# Side-chain edits in an antibody Fv modelled against a bacterial DUF2442 protein

The target is a bacterial DUF2442 domain-containing protein, possibly a single domain of it.

Target sequence: MIPRVITVKYLDYYKLRLTFEDNKKVEIDLKPYLWGEAFEPLKKIEYFKKVRIDETTGTIMWPNGTDLSPEFLYKQSQ

Starting Fv: VH: QVKLVESGGGVVQPGRSLRLSCEASGFTFRGGSTHWVRQAPGKGLEWVAVIYRSEEFKYYADSVKGRFTISRDNSKNTVFMQMDSLRAEDTAVYYCHRVRFNGPYLDSYWGQGTLVTVSS VL: DIQMTQSPSTLSASVGDRVTITCRASQSIESNLAWYQQKAGKAPKLLIYKASSLDSGVPSRFSGSGSETDFTLTISSLQPDDVATYYCQQIKSSPTTFGQGTKVEIK

The predicted pose of the binder on its target:
């Protein structure tokens, strides 16, 4: 069972720091994953910064409802 | 194991209305979008509309803008398209297409379509 | 709106032939292109996404290439099961428009 994302912090550019329920911390550069029509708005930094935790799904989400799977994010360890 | 089932197609006269439904089962999509794509008999694919998980984000092809309305039931994993003021040119098989960009991958699922025929 | 122009409209080839279909966007779509296969009476099926990434379960004889405005779908050795109409779709921005299709037939 993949733990839920419980915090998200914007760092710079397209980088986020995530904390999962199991205390795993992930810093990820999302620039390579901003492709496709649903992610096109995220290329604008002011929109990218609007990321929030979605309590229903336990992952990060943007205002249009676009998200990334917790499975994908969890594997982006360092 | 994702299944998309369209319904609501039929034969109607010009100027009348139909409501299409696209019901998803097998799992709950998170953060994806639902598109309607139509195909007139013997013709190619034409994109019609999209609705995102956040229902306020909706877009339409110019050919249907003002006549068609896409919506969703947040509780039932179902997307609708209300088609008003139907014209002969709207005759097509209407496909539901669920799309999610997921890191390096694309999740893409199609229903089998529902036929709409608009004729006098 | 971004227009997608596909060529050829119809293609006849023999089993074993290399088949090439092209798709051109009216403006840069980067690598935001998908290819679909549609057999008669069926829904479209995803083949290629992000211009060159093969969807799971798609035979390795299919490949995609290109970026920006010019894209190619290649079937390295045409098989009878590949008789279908092929569509490109730009997926960079809504409306996510399709090419007009290429019907592939066996001679």
């Amino acid at each position: 069972m993949i733990p839920r994302v419980i915090t998200v912090k914007y760092l710079d550019y397209y980088k986020l720091r995530l904390t999962f329920e199991d205390n795993k911390k992930v810093e990820i550069d999302l620039k390579p994953y901003l492709w496709g029509e649903a992610f096109e708005p995220l290329k604008k930094i002011e929109y990218f910064k609007k990321v929030r935790i979605d309590e229903t799904t336990g992952t990060i989400m943007w205002p249009n409802g676009t998200d990334l799977s917790p499975e994908f994010l969890y594997k982006q360890s360092q | 194991q994702v299944k998309l089932v369209e319904s609501g197609g039929g034969v109607v006269q010009p100027g009348r209305s139909l409501r299409l439904s696209c019901e998803a089962s097998g799992f709950t999509f998170r953060g994806g979008s639902t598109h309607w794509v139509r195909q007139a008999p013997g013709k190619g694919l034409e994109w019609v509309a999209v609705i995102y998980r956040s229902e306020e984000f909706k877009y339409y092809a110019d050919s249907v803008k003002g006549r068609f309305t896409i919506s969703r039931d947040n509780s039932k994993n179902t997307v609708f398209m209300q088609m008003d003021s139907l014209r002969a040119e709207d005759t097509a098989v209407y496909y539901c297409h669920r799309v999610r960009f997921n890191g390096p991958y694309l999740d893409s699922y199609w229903g089998q379509g529902t036929l709409v025929t608009v004729s006098s | 709106d971004i227009q997608m122009t596909q060529s050829p409209s119809t293609l006849s080839a023999s089993v074993g032939d290399r088949v090439t279909i092209t798709c051109r966007a009216s403006q840069s779509i980067e690598s935001n292109l998908a290819w679909y296969q549609q057999k008669a009476g069926k829904a479209p099926k995803l083949l290629i996404y992000k211009a060159s990434s093969l969807d799971s379960g798609v035979p390795s004889r299919f490949s995609g290439s290109g970026s920006e405005t010019d894209f190619t779908l290649t079937i390295s050795s045409l098989q009878p099961d590949d008789v279908a109409t092929y569509y490109c779709q730009q997926i960079k921005s809504s409306p996510t428009t399709f090419g007009q299709g290429t019907k592939v037939e066996i001679k």

The site spans an aromatic and acidic stretch from Pro32 to Lys43 and a second surface from Asp54 to Phe72, much of it in loops. Antibody residues carry H: (heavy) or L: (light) and are numbered sequentially along each chain; unprefixed residues are the target's. All structures and binding effects described here are computed predictions, not measurements. Each candidate is compared with the parent sequence, the best design so far.

1. H:N102D changes a CDR-H3 asparagine that hydrogen-bonds to the side chain and backbone of Ser69. Placed in the parent sequence, it shifts predicted binding favorably and is carried forward. The aspartate keeps both bonds and packs against Ser69, while H:Arg30 gains a salt bridge to Glu71. A carboxylate is probably the stronger hydrogen-bond acceptor here.

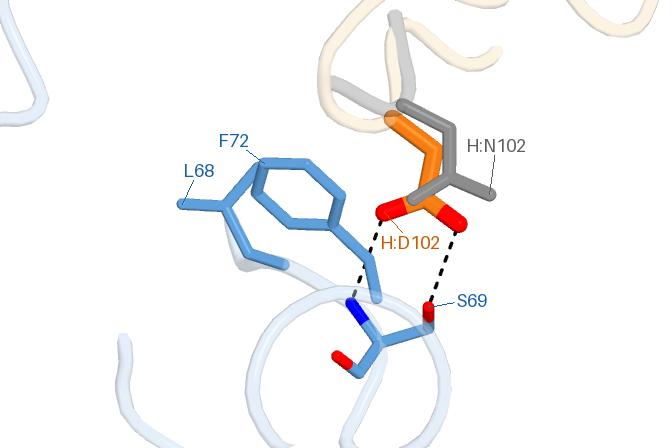
H:N102D beside Leu68, Ser69 and Phe72, with the old side chain gray, the new one orange and target residues blue. In every panel, a dashed line is a polar contact in that particular model; the text counts only contacts that most of the models share.

2. H:S33L replaces a CDR-H1 serine that only grazes Glu37. Calculations indicate that it favors complex formation, and it joins the parent sequence. Leucine packs against Glu37, and the hydrogen bond from H:Tyr52 moves from that residue's side chain to its backbone. The larger nonpolar group likely fills space that serine leaves open.

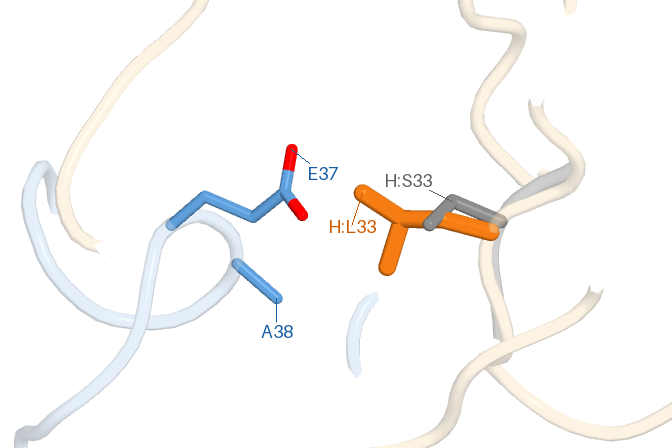
H:S33L with Glu37 and Ala38.

3. L:N32D alters a CDR-L1 residue hydrogen-bonded to the Gly36 backbone. Its predicted effect on binding is neutral, so the parent sequence stands. Aspartate retains the bond and packs on Trp35, as does L:Ile91, but it lies near the like charge of Glu40. Packing and repulsion may cancel.

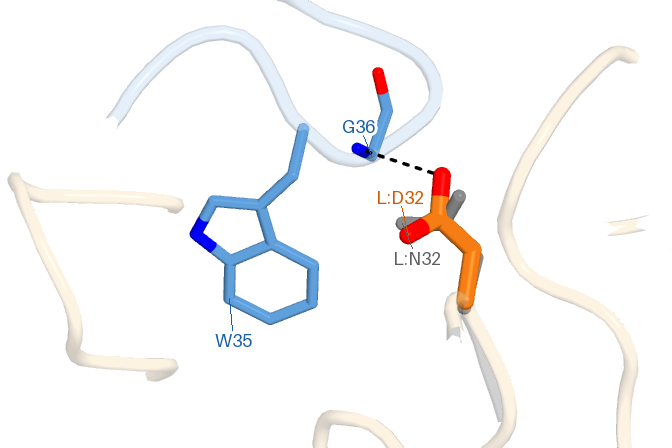
L:N32D with Trp35 and Gly36.

4. H:L33R exchanges the leucine resting on Glu37 for arginine. The variant is predicted to bind worse and is dropped. Arginine forms a salt bridge and a backbone hydrogen bond with Glu37 and contacts Ala38, and the light chain gains hydrogen bonds to Glu37 and Glu40. However, H:Tyr52 loses its hold on Glu37 and Ala38, and H:Gly31 its backbone bond to Asp67. The long, charged side chain appears to displace more than it repays.

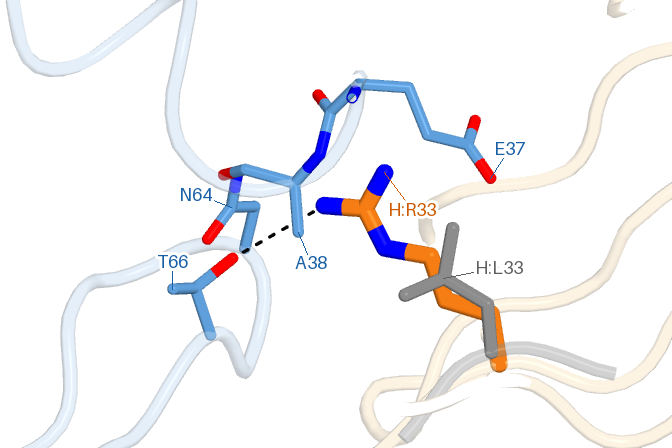
H:L33R with Glu37, Ala38, Asn64 and Thr66.

5. L:T96K approaches Glu37 from CDR-L3, where threonine packs against it. The edit shifts predicted binding very unfavorably and is discarded. Lysine makes a salt bridge to Glu37, and L:Ser94 adds a hydrogen bond. Lost are the H:His35 bond to Glu37, the H:Gly31 bond to Asp67 and H:Phe57 packing on Pro63. Crowding and the cost of burying a charge plausibly outweigh the ion pair.

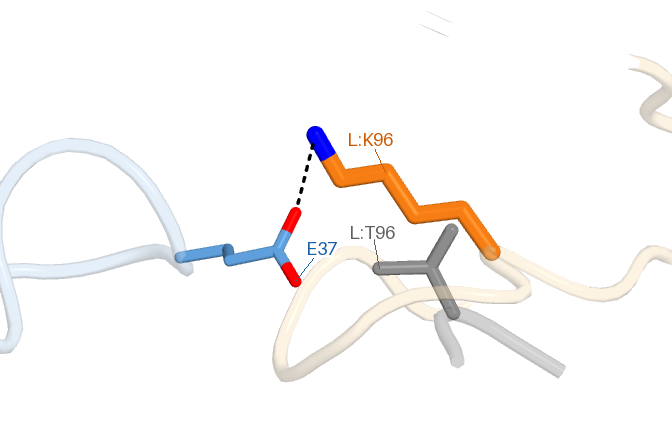
L:T96K with Glu37.

6. H:R30Y replaces a CDR-H1 arginine that now only brushes Thr57, Asp67, Ser69 and Pro70. Calculations indicate no appreciable change in complex formation, and arginine stays. Tyrosine packs on Thr57, a contact apparently too peripheral to matter.

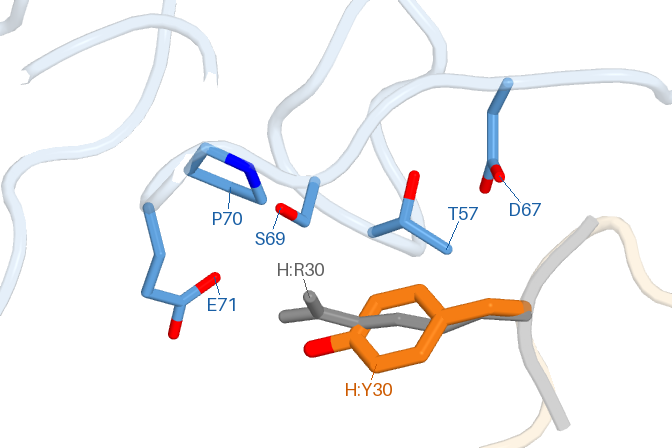
H:R30Y with Thr57, Asp67, Ser69, Pro70 and Glu71.

7. L:K50Y changes a CDR-L2 lysine lying against Trp35. The computed effect on binding is neutral, and the edit is not kept. Tyrosine also packs on Trp35, suggesting that an aromatic ring and the lysine's aliphatic stem cover the indole comparably.

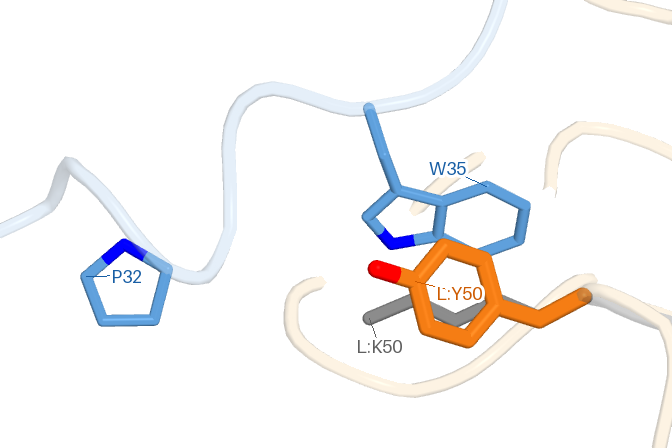
L:K50Y with Pro32 and Trp35.

8. H:D107L removes a CDR-H3 charge that has no stable target contact. The variant is expected to bind about as well, leaving the parent sequence unchanged. Leucine does not engage the target either. The H:Gly31 bond to Asp67 disappears without evident cost, so it probably explains little of the earlier setbacks.

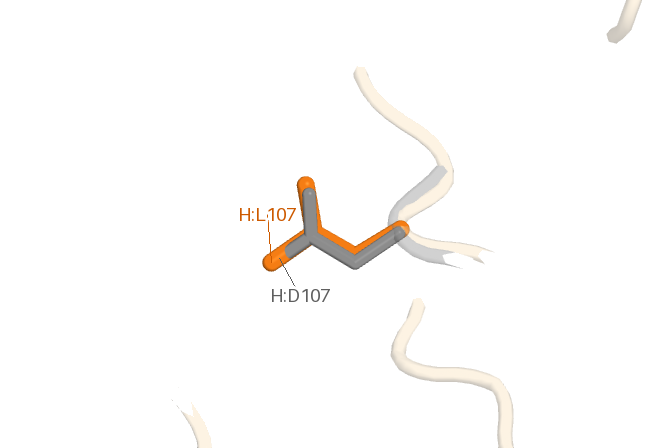
H:D107L, with no target residue near enough to be drawn.

9. L:S93D puts an acid in place of a CDR-L3 serine at the fringe of Glu37. It leaves predicted binding where it was and is set aside. Aspartate is equally marginal, perhaps too loosely placed to repel Glu37, and the H:Gly31 bond again lapses.

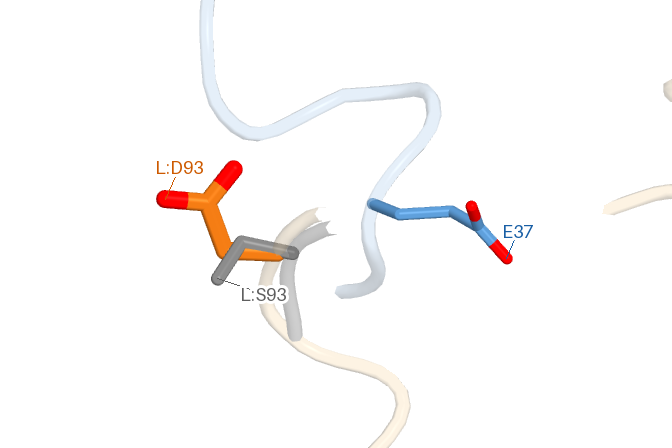
L:S93D with Glu37.

10. H:R100T shortens the CDR-H3 residue that forms a salt bridge with Asp67. Calculations indicate that it is neutral toward complex formation, and arginine is retained. Threonine makes no lasting contact, but H:Arg30 takes over the bridge and packs on Ser69. This substitution of partners may mask the loss.

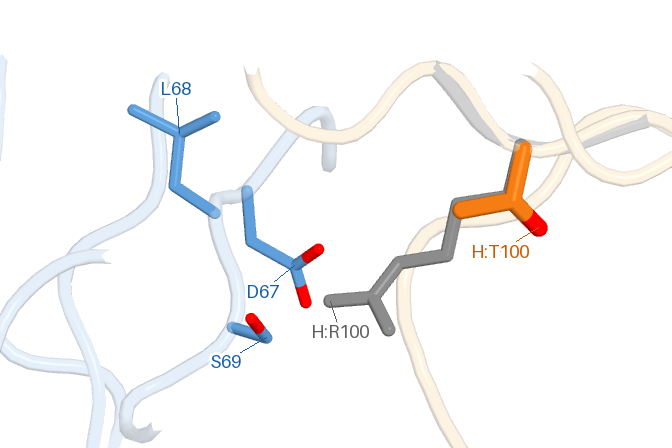
H:R100T with Asp67, Leu68 and Ser69.

11. H:F57N removes a CDR-H2 ring that packs on Pro63 and Asn64. The prediction for binding is neutral, and the parent sequence stands. Asparagine keeps only the Asn64 contact, implying that packing on Pro63 contributes little.

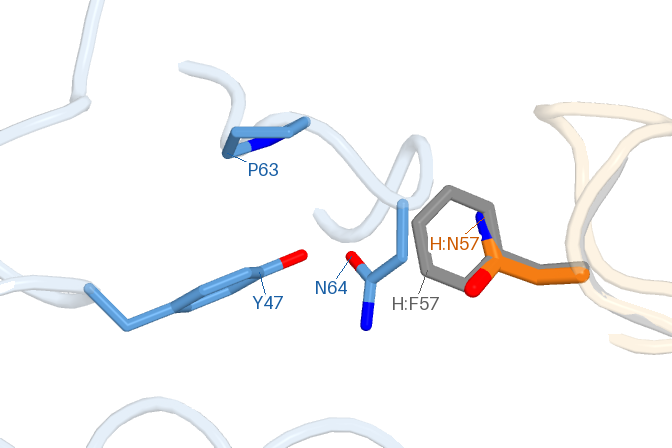
H:F57N with Tyr47, Pro63 and Asn64.

12. H:R30S/L33I changes both the loosely engaged CDR-H1 arginine and the leucine on Glu37. The variant is predicted to bind about as well and is not adopted. Serine contacts Thr57, isoleucine packs on Glu37, and the H:Gly31 bond is absent. Either branched aliphatic residue seems to suit position 33, although the edits are not separated.

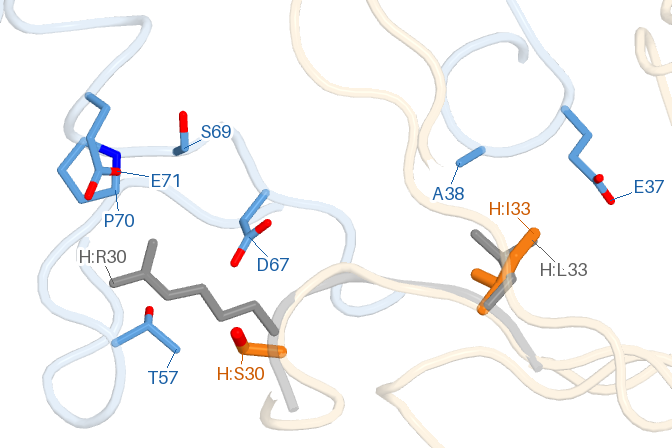
H:R30S/L33I with Glu37, Ala38, Thr57, Asp67, Ser69, Pro70 and Glu71.

13. H:S54N/D107F pairs edits in CDR-H2 and CDR-H3. H:Ser54 hydrogen-bonds to the Pro63 backbone, packs on Asn64 and shares a backbone-to-backbone bond with it; H:Asp107 has no stable target contact. Together the edits shift predicted binding favorably, and both enter the parent sequence. Asparagine reproduces the serine's interactions, phenylalanine stays off the target, and the H:Gly31 bond is lost. These contacts do not explain the gain, and neither edit can be credited alone.

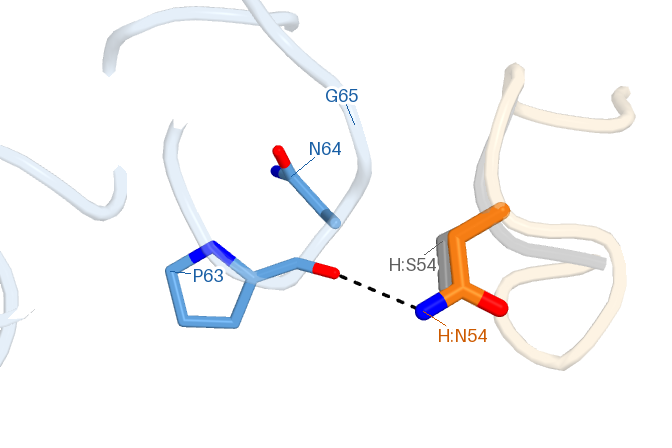
H:S54N with Pro63, Asn64 and Gly65.

14. H:H35N/L:S93H alters the CDR-H1 histidine hydrogen-bonded to Glu37 and the CDR-L3 serine skirting it. Calculations indicate a neutral effect on complex formation, and neither edit is kept. H:Asn35 has no persistent target contact, but L:His93 packs on Glu40 and L:Ser94 bonds to Glu37. The light chain may be compensating for the lost bond.

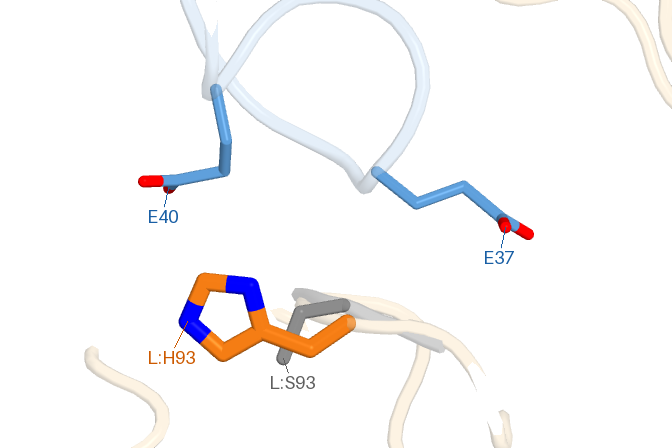
L:S93H with Glu37 and Glu40.

15. H:R53Y/L:N32G replaces a CDR-H2 arginine that forms a salt bridge with Asp54 and packs on Gly65, along with the asparagine bonded to the Gly36 backbone. The predicted effect on binding is unfavorable, and the pair is rejected. Tyrosine keeps only the Gly65 contact, and glycine scarcely reaches Trp35. H:Phe29 gains packing on Ser69 and Pro70, while H:Phe57 leaves Pro63. Losing the salt bridge, the hydrogen bond or both is the likely cause.

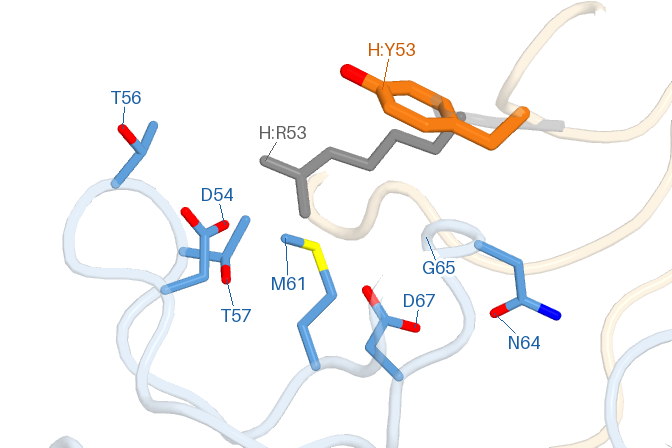
H:R53Y with Asp54, Thr56, Thr57, Met61, Asn64, Gly65 and Asp67.

The best design is candidate 13, which carries H:S33L/S54N/N102D/D107F. It is predicted to bind far better than the starting Fv, and its interface is modelled with confidence.

Final Fv: VH: QVKLVESGGGVVQPGRSLRLSCEASGFTFRGGLTHWVRQAPGKGLEWVAVIYRNEEFKYYADSVKGRFTISRDNSKNTVFMQMDSLRAEDTAVYYCHRVRFDGPYLFSYWGQGTLVTVSS VL: DIQMTQSPSTLSASVGDRVTITCRASQSIESNLAWYQQKAGKAPKLLIYKASSLDSGVPSRFSGSGSETDFTLTISSLQPDDVATYYCQQIKSSPTTFGQGTKVEIK

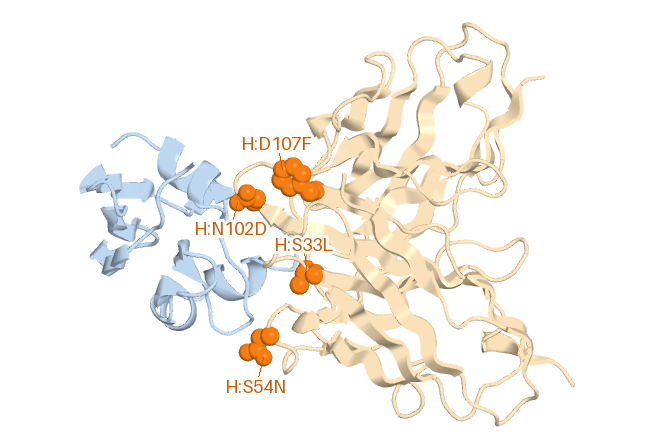
The final complex, with the target pale blue, the Fv pale orange and side chains that differ from the start as orange spheres.

The predictions favor a binder that encloses the Trp35–Glu37 loop. H:Phe101 lies across Trp35 to Phe39, while H:Leu106, L:Tyr49 and L:Lys50 cover Trp35 and H:Pro104 meets Tyr33 and Phe72. H:Gly103 and L:Ile91 add hydrogen bonds through their backbones. Of these positions only L:50 is varied, so the others' importance is inferred from structure. Around Glu37, the favored residues are uncharged: leucine or perhaps isoleucine at H:33, compact threonine at L:96, and hydrogen-bond donors such as H:His35 and H:Tyr52.

On the second surface, the models favor aspartate at H:102 against Ser69, and H:Asn54 on Pro63 and Asn64 in combination with H:Phe107. Asp67 keeps an arginine partner even when H:Arg100 is removed, whereas H:30, H:57 and L:93 appear tolerant of change. The predictions argue against giving up the Asp54 salt bridge and the Gly36 hydrogen bond together, and above all against long cationic side chains at H:33 or L:96, which pair with Glu37 yet lower computed binding.